Engineer: The target, a bacterial LysR substrate-binding domain, is: MAVGPPLRVAVVAAPGYLSDHTTPMEPADLTAHRCVAYRNAHGDLSSWSFKRDSRAVTVTPGRGPMLNDGDLLVAAALEGFGILYILEDLVAAPIADGRLTRLLEPWCEPFAGYHLYYPDRRGTTAFELFKETLRASRAV
The starting minibinder is: QESFEEFKREFKRAIRENFRILRELRDKGEISEEELDDFFNLFNEASDKFHSFEDELERFLRREQQ

The predicted pose of the binder on its target:
Amino acid sequence: MAVGPPLRVAVVAAPGYLSDHTTPMEPADLTAHRCVAYRNAHGDLSSWSFKRDSRAVTVTPGRGPMLNDGDLLVAAALEGFGILYILEDLVAAPIADGRLTRLLEPWCEPFAGYHLYYPDRRGTTAFELFKETLRASRAV
Amino acid sequence: QESFEEFKREFKRAIRENFRILRELRDKGEISEEELDDFFNLFNEASDKFHSFEDELERFLRREQQ
Repeated sequence: MAVGPPLRVAVVAAPGYLSDHTTPMEPADLTAHRCVAYRNAHGDLSSWSFKRDSRAVTVTPGRGPMLNDGDLLVAAALEGFGILYILEDLVAAPIADGRLTRLLEPWCEPFAGYHLYYPDRRGTTAFELFKETLRASRAV
Repeated sequence: QESFEEFKREFKRAIRENFRILRELRDKGEISEEELDDFFNLFNEASDKFHSFEDELERFLRREQQ
């Protein structure tokens, strides 16, 4: 049984970043890029998970600012500091108005919310960002 | 608790402003991509220590409220 609507991540970068850097065409290309990465309060850096058809790829972001706040992650991406992997809902407006360009979309397949209820307890970036979204919403 | 939350909001606002300034310096050619990477390395180290402190303080305050 599905719980809530499907979720999807977005990989985004500002046009200014992309004008100075080769556009990534697959997840492995991200290792050559500055990445705006989520790191929780314990210092754990979330991996970026991708899936296209039957292929699954995980990338560990290596260079760039590491932040534990969704607003700051988006702010860093908007300033052109690098590529961001985040829940689509958090960047829908800047994608729609062109301040962020969507990348690697074929690798960002939707997933059902009930996957968070039947946990693979591994800390994928999408799952960690969903948890942070819930925590941030509770603070409001 | 509320003044600590306000401090965190003010700290976040300051980080955004520093990002804006940093972008301006890069756009003017006053820092290189390598210098920007060096800044983020230092930023990450400092930020990590701040979050460790924050986490310890929140745990302490929760215990005092119980």
Where do they meet?

Analyst: Binder helix 1 lies against the target's Leu72, Ala75, Ala76 and Phe81, bordered by acidic Asp69, Asp71 and Glu79. Helix 2 follows target loops carrying Arg34, Arg39 and Arg63 through Asn68. All structures and binding outcomes here are computed, not measured.

Engineer: What happens with binder substitutions p.Phe19Leu and p.Asp48His?

Analyst: Predicted affinity falls sharply, with no reliable placement on the target. Phe19 originally nestles against target Leu67, Ala76 and Phe81, a space leucine may underfill. Asp48's contact with target Arg39 could matter too.

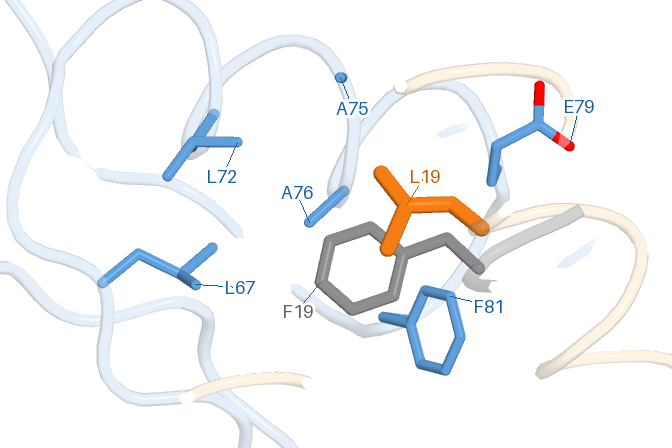
p.Phe19Leu near target Leu67, Ala76 and Phe81, with the old side chain gray, the new orange and target residues blue. The close-ups each come from a single predicted structure, whose polar contacts are dashed; a bond that most other predictions lack is treated as absent in the text.

Engineer: And p.Phe19Gln, p.Glu33Gln and p.Phe40Val?

Analyst: This mutant comes out far behind in the prediction, without a dependable binding mode. It removes two rings that touch target Phe81 and the charge pairing with target Arg34, so the cause is ambiguous.

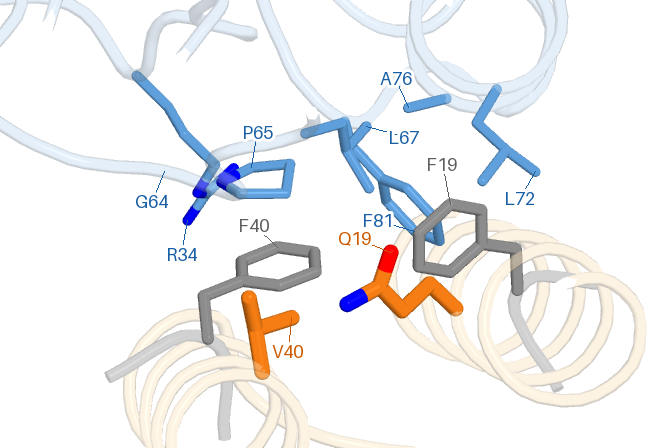
p.Phe19Gln and p.Phe40Val laid onto the earlier pose, near target Pro65, Leu67 and Phe81.

Engineer: What about p.Arg23Leu with p.His51Met?

Analyst: Predicted binding is greatly reduced, and the docking is uncertain. Leucine cannot make Arg23's salt bridge to target Glu79, and methionine is a poor substitute for His51's hydrogen bond to target Asn68.

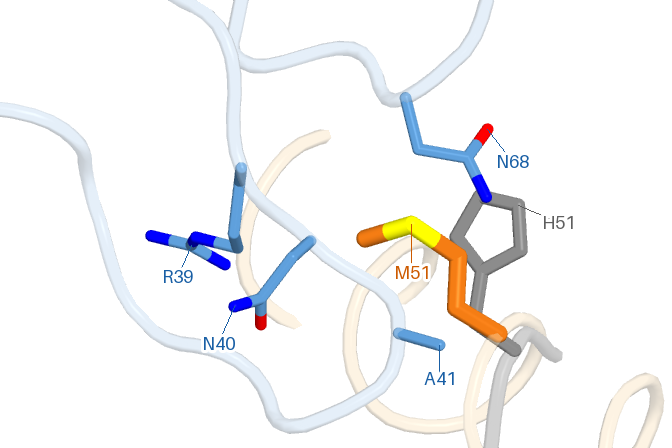
p.His51Met near target Ala41 and Asn68.

Engineer: Suppose we take p.Leu22Lys and p.Asn44Phe?

Analyst: They are predicted to impair binding. Lys22 only grazes target Phe81, where leucine made firm contact. Phe44 trades hydrogen bonds to the target's Gly64 and Met66 backbone for contact with its Arg39, Leu67 and Asn68. The binder moves, perhaps displaced by the ring.

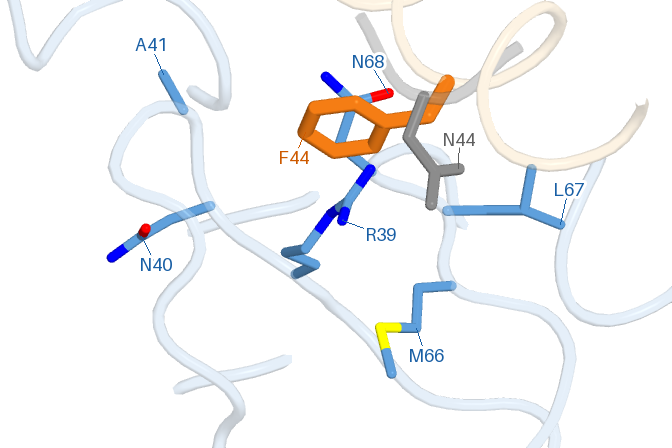
p.Asn44Phe near target Arg39, Leu67 and Asn68, with the old binder laid onto the new pose.

Engineer: How about p.His51Gly and p.Ser52Lys?

Analyst: Predicted affinity rises, making this the incumbent, the best design so far and the base for further substitutions. His51's bond to target Asn68 disappears, while previously idle position 52 brushes target Ala41 and His42. Binder Ser47 and Asp55 gain hydrogen bonds to target Arg39 and His42, respectively, so removing histidine may let the helix settle.

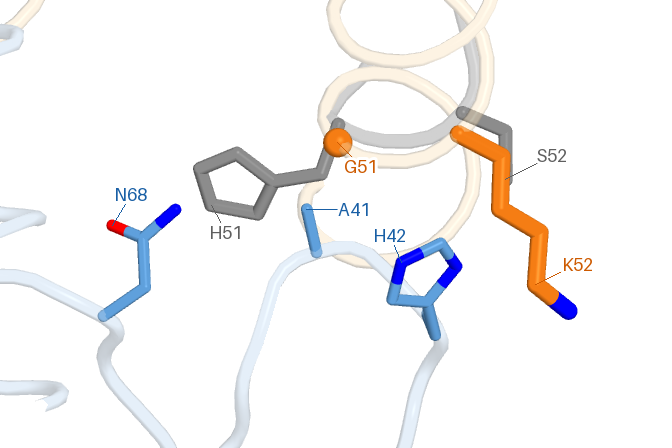
p.His51Gly and p.Ser52Lys near target Ala41, His42 and Asn68.

Engineer: What do p.Glu5Asp and p.Arg23Tyr do?

Analyst: Predicted binding drops steeply, leaving no trustworthy arrangement. Glu5 has no lasting target contact, so the likelier cause is losing Arg23's charge beside target Glu79.

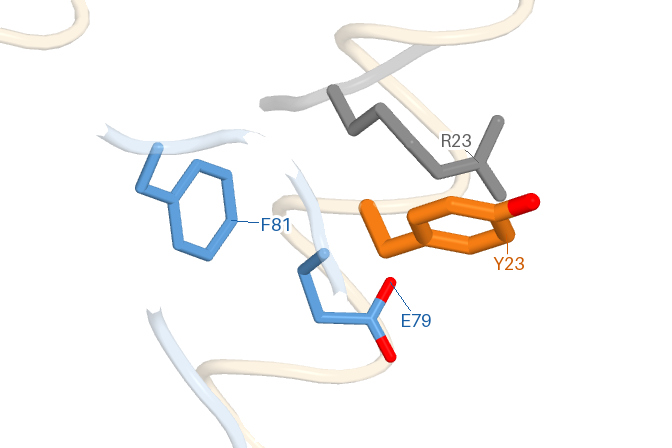
p.Arg23Tyr near target Glu79 and Phe81.

Engineer: And p.Ile15Met, p.Asn41Asp and p.Asn44Ser?

Analyst: This mutant comes out ahead in the prediction and becomes the incumbent. Met15 keeps isoleucine's contact with target Leu72, and position 41 stays off the interface. Ser44 retains the backbone hydrogen bond to target Met66 but releases Gly64. The binder repositions, adding target Leu72 and Ala75 to Phe19's partners. Serine's small size may allow that, though no substitution is isolated.

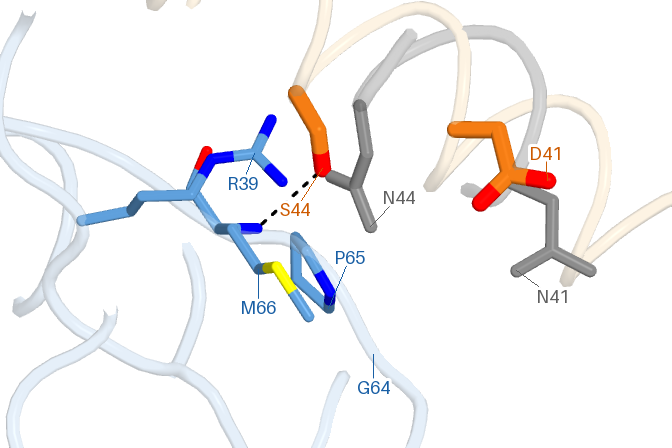
p.Asn44Ser and p.Asn41Asp with target Arg39, Gly64 and Met66.

Engineer: What of p.Phe19Tyr with p.Glu33Asp?

Analyst: Predicted binding is reduced. Asp33 preserves the salt bridge to target Arg34. Tyr19 hydrogen-bonds to the target's Leu72 backbone and reaches Glu79, but loses Leu67. The hydroxyl may unseat the ring from its hydrophobic patch.

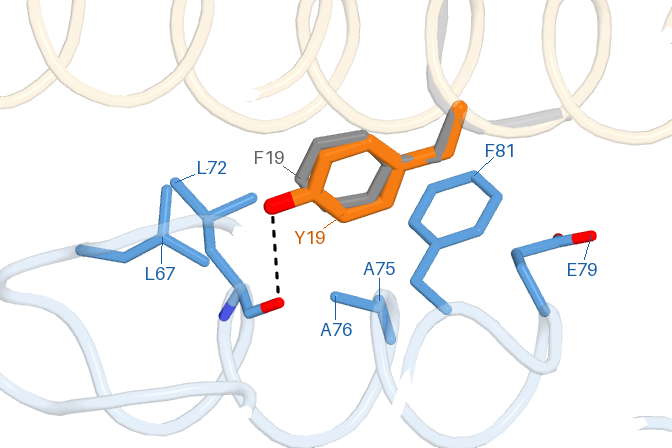
p.Phe19Tyr near target Leu67, Leu72 and Glu79.

Engineer: And p.Arg20Tyr with p.Phe40Tyr?

Analyst: Predicted affinity falls. Position 20 still just skims target Glu79, and Tyr40 keeps phenylalanine's contacts with target Arg34, Gly64, Pro65 and Phe81. The contacts don't explain the decline.

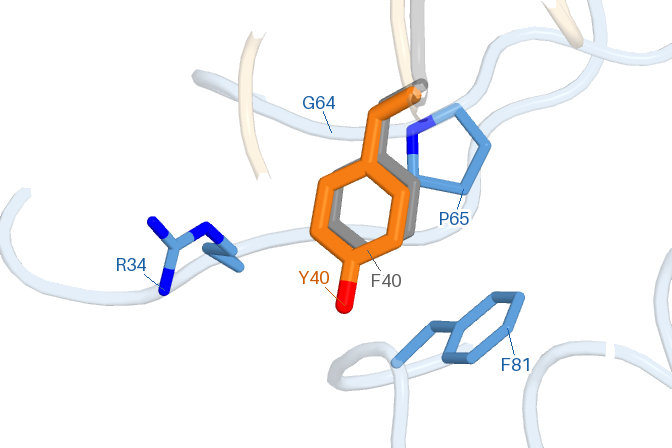
p.Phe40Tyr near target Arg34, Pro65 and Phe81.

Engineer: How do p.Glu5His and p.Leu36Ala fare?

Analyst: Predicted binding is essentially unchanged, so the incumbent stays. Position 5 remains off the interface. Ala36 gives up leucine's contact with target Arg34, apparently dispensable, while binder Phe43 picks up target Phe81.

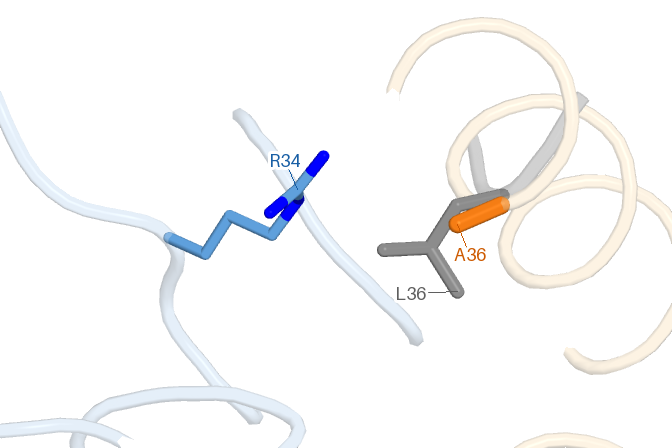
p.Leu36Ala near target Arg34.

Engineer: What about p.Asn18Gly and p.Leu57His?

Analyst: They are predicted to improve binding, and this mutant takes over as incumbent. Neither position holds a target contact, before or after. Binder Asp48 gains a salt bridge to target Arg39, but how the substitutions encourage it is unclear.

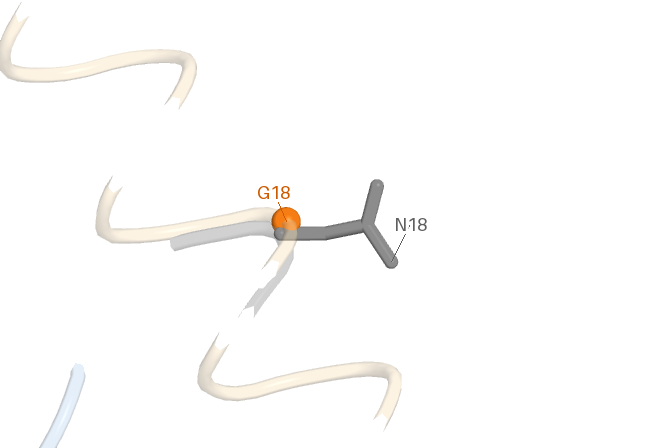
p.Asn18Gly, with no target residue close enough to draw.

Engineer: And p.Arg23Met with p.Leu36Asn?

Analyst: Predicted affinity falls a long way. Met23 still touches target Glu79 but loses the salt bridge and the contact with target Phe81. Asn36 hardly reaches target Arg34. Since alanine is tolerated at 36, suspicion rests mainly on removing Arg23.

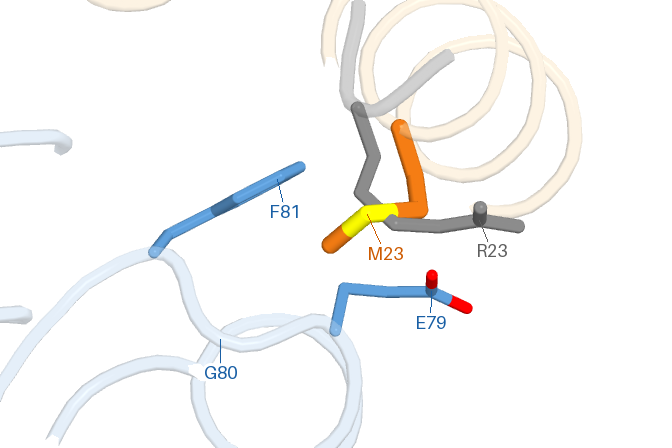
p.Arg23Met near target Glu79, Gly80 and Phe81.

Engineer: What happens with p.Phe19Trp and p.Leu36Phe?

Analyst: The mutant lands far behind in the prediction, with no convincing fit. Tryptophan may be too large for Phe19's space among target Leu67, Leu72 and Phe81, although phenylalanine at 36 could also crowd target Arg34.

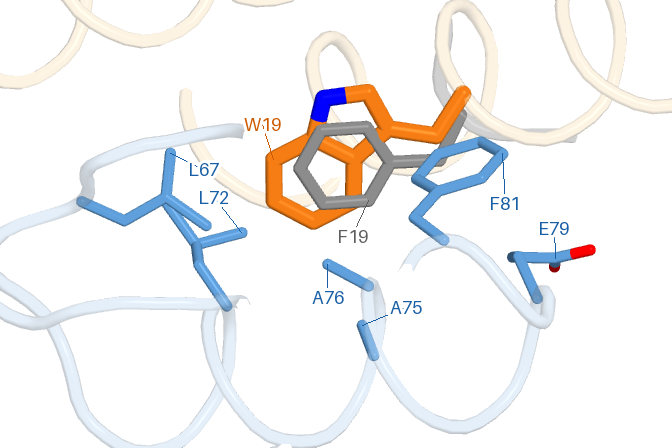
p.Phe19Trp laid onto the earlier pose, near target Leu67, Leu72 and Phe81.

Engineer: And p.Lys12Arg with p.Ser44Glu?

Analyst: They are predicted to impair binding. Arg12 keeps lysine's salt bridges to target Asp69 and Asp71. Glu44 retains the bond to target Met66 and adds a salt bridge to target Arg39, so lost contacts aren't the explanation. As with phenylalanine, bulk at 44 may be the cost.

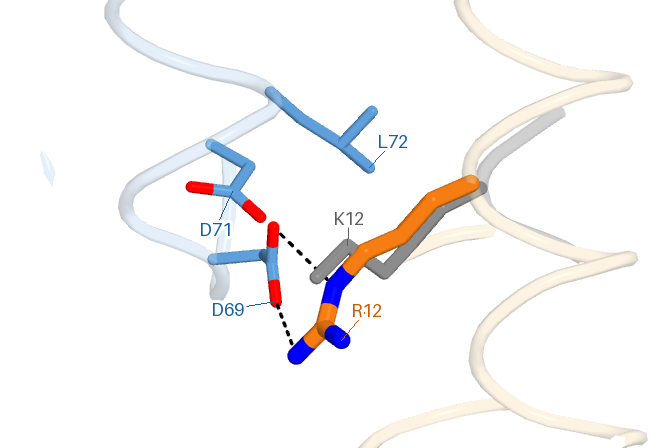
p.Lys12Arg near target Asp69, Asp71 and Leu72.

Engineer: How about p.Phe11Thr, p.Arg20Lys and p.Leu36Arg?

Analyst: Predicted binding is heavily reduced. Thr11 loses a faint contact with target Leu72, while Lys20 leans more firmly on target Glu79. Arg36 puts positive charge beside target Arg34, whose salt bridges to binder Glu33 and Asp37 vanish. Repulsion is a plausible cause.

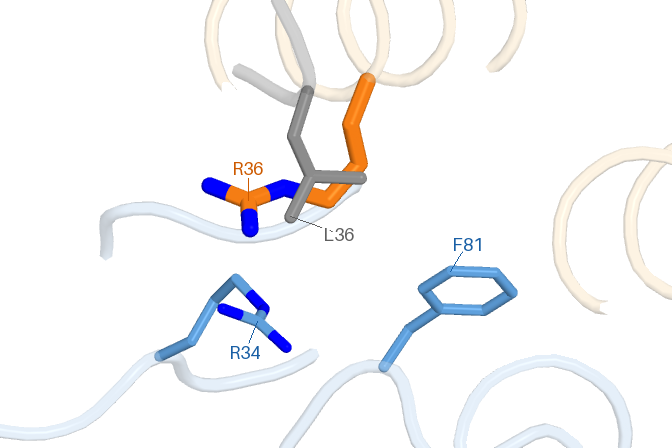
p.Leu36Arg near target Arg34 and Phe81.

Engineer: And p.Phe40Leu with p.Ser47Thr?

Analyst: Predicted affinity holds about level, and the incumbent remains. Leu40 releases target Arg34 and Gly64 but keeps Pro65 and Phe81, perhaps the contacts that matter most. Thr47 still touches target Leu67, though only its backbone now hydrogen-bonds to target Asn68.

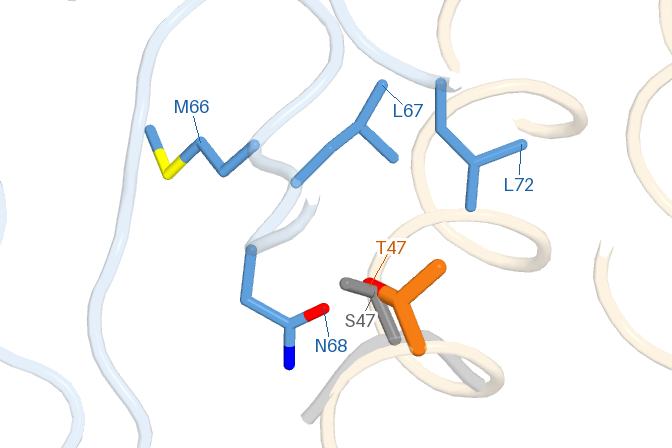
p.Ser47Thr near target Leu67 and Asn68.

Engineer: Which design is best overall?

Analyst: The incumbent, predicted to bind far better than the start, with a confidently modelled interface. It carries p.Ile15Met, p.Asn18Gly, p.Asn41Asp, p.Asn44Ser, p.His51Gly, p.Ser52Lys and p.Leu57His.
Its sequence is: QESFEEFKREFKRAMREGFRILRELRDKGEISEEELDDFFDLFSEASDKFGKFEDEHERFLRREQQ

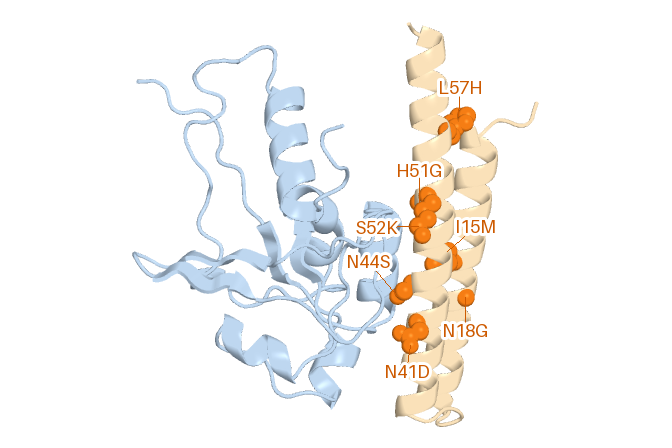
The final complex, target pale blue and binder pale orange, with side chains that differ from the start as orange spheres.

Engineer: What does this target want from a binder?

Analyst: The predictions favor a hydrophobic center edged by complementary charges, though substitutions always come in groups, so individual roles are inferred. They favor phenylalanine at binder position 19, against target Leu67, Leu72, Ala75, Ala76 and Phe81. Nonpolar residues at 15 and 22 support it, along with phenylalanine or leucine at 40.

On the binder's rim, they favor Arg23 facing target Glu79, Lys12 facing target Asp69 and Asp71, and acidic residues at 33, 37 and 48 facing the target's arginines. Along the target's Met66 to Asn68 loop, small hydrogen-bonding side chains suit binder positions 44 and 47, while Gly51 with Lys52 is favored nearby.

They argue against replacing Phe19, neutralizing position 23, enlarging 44 or putting positive charge at 36. An extra hydrogen bond or salt bridge does not by itself ensure better predicted binding.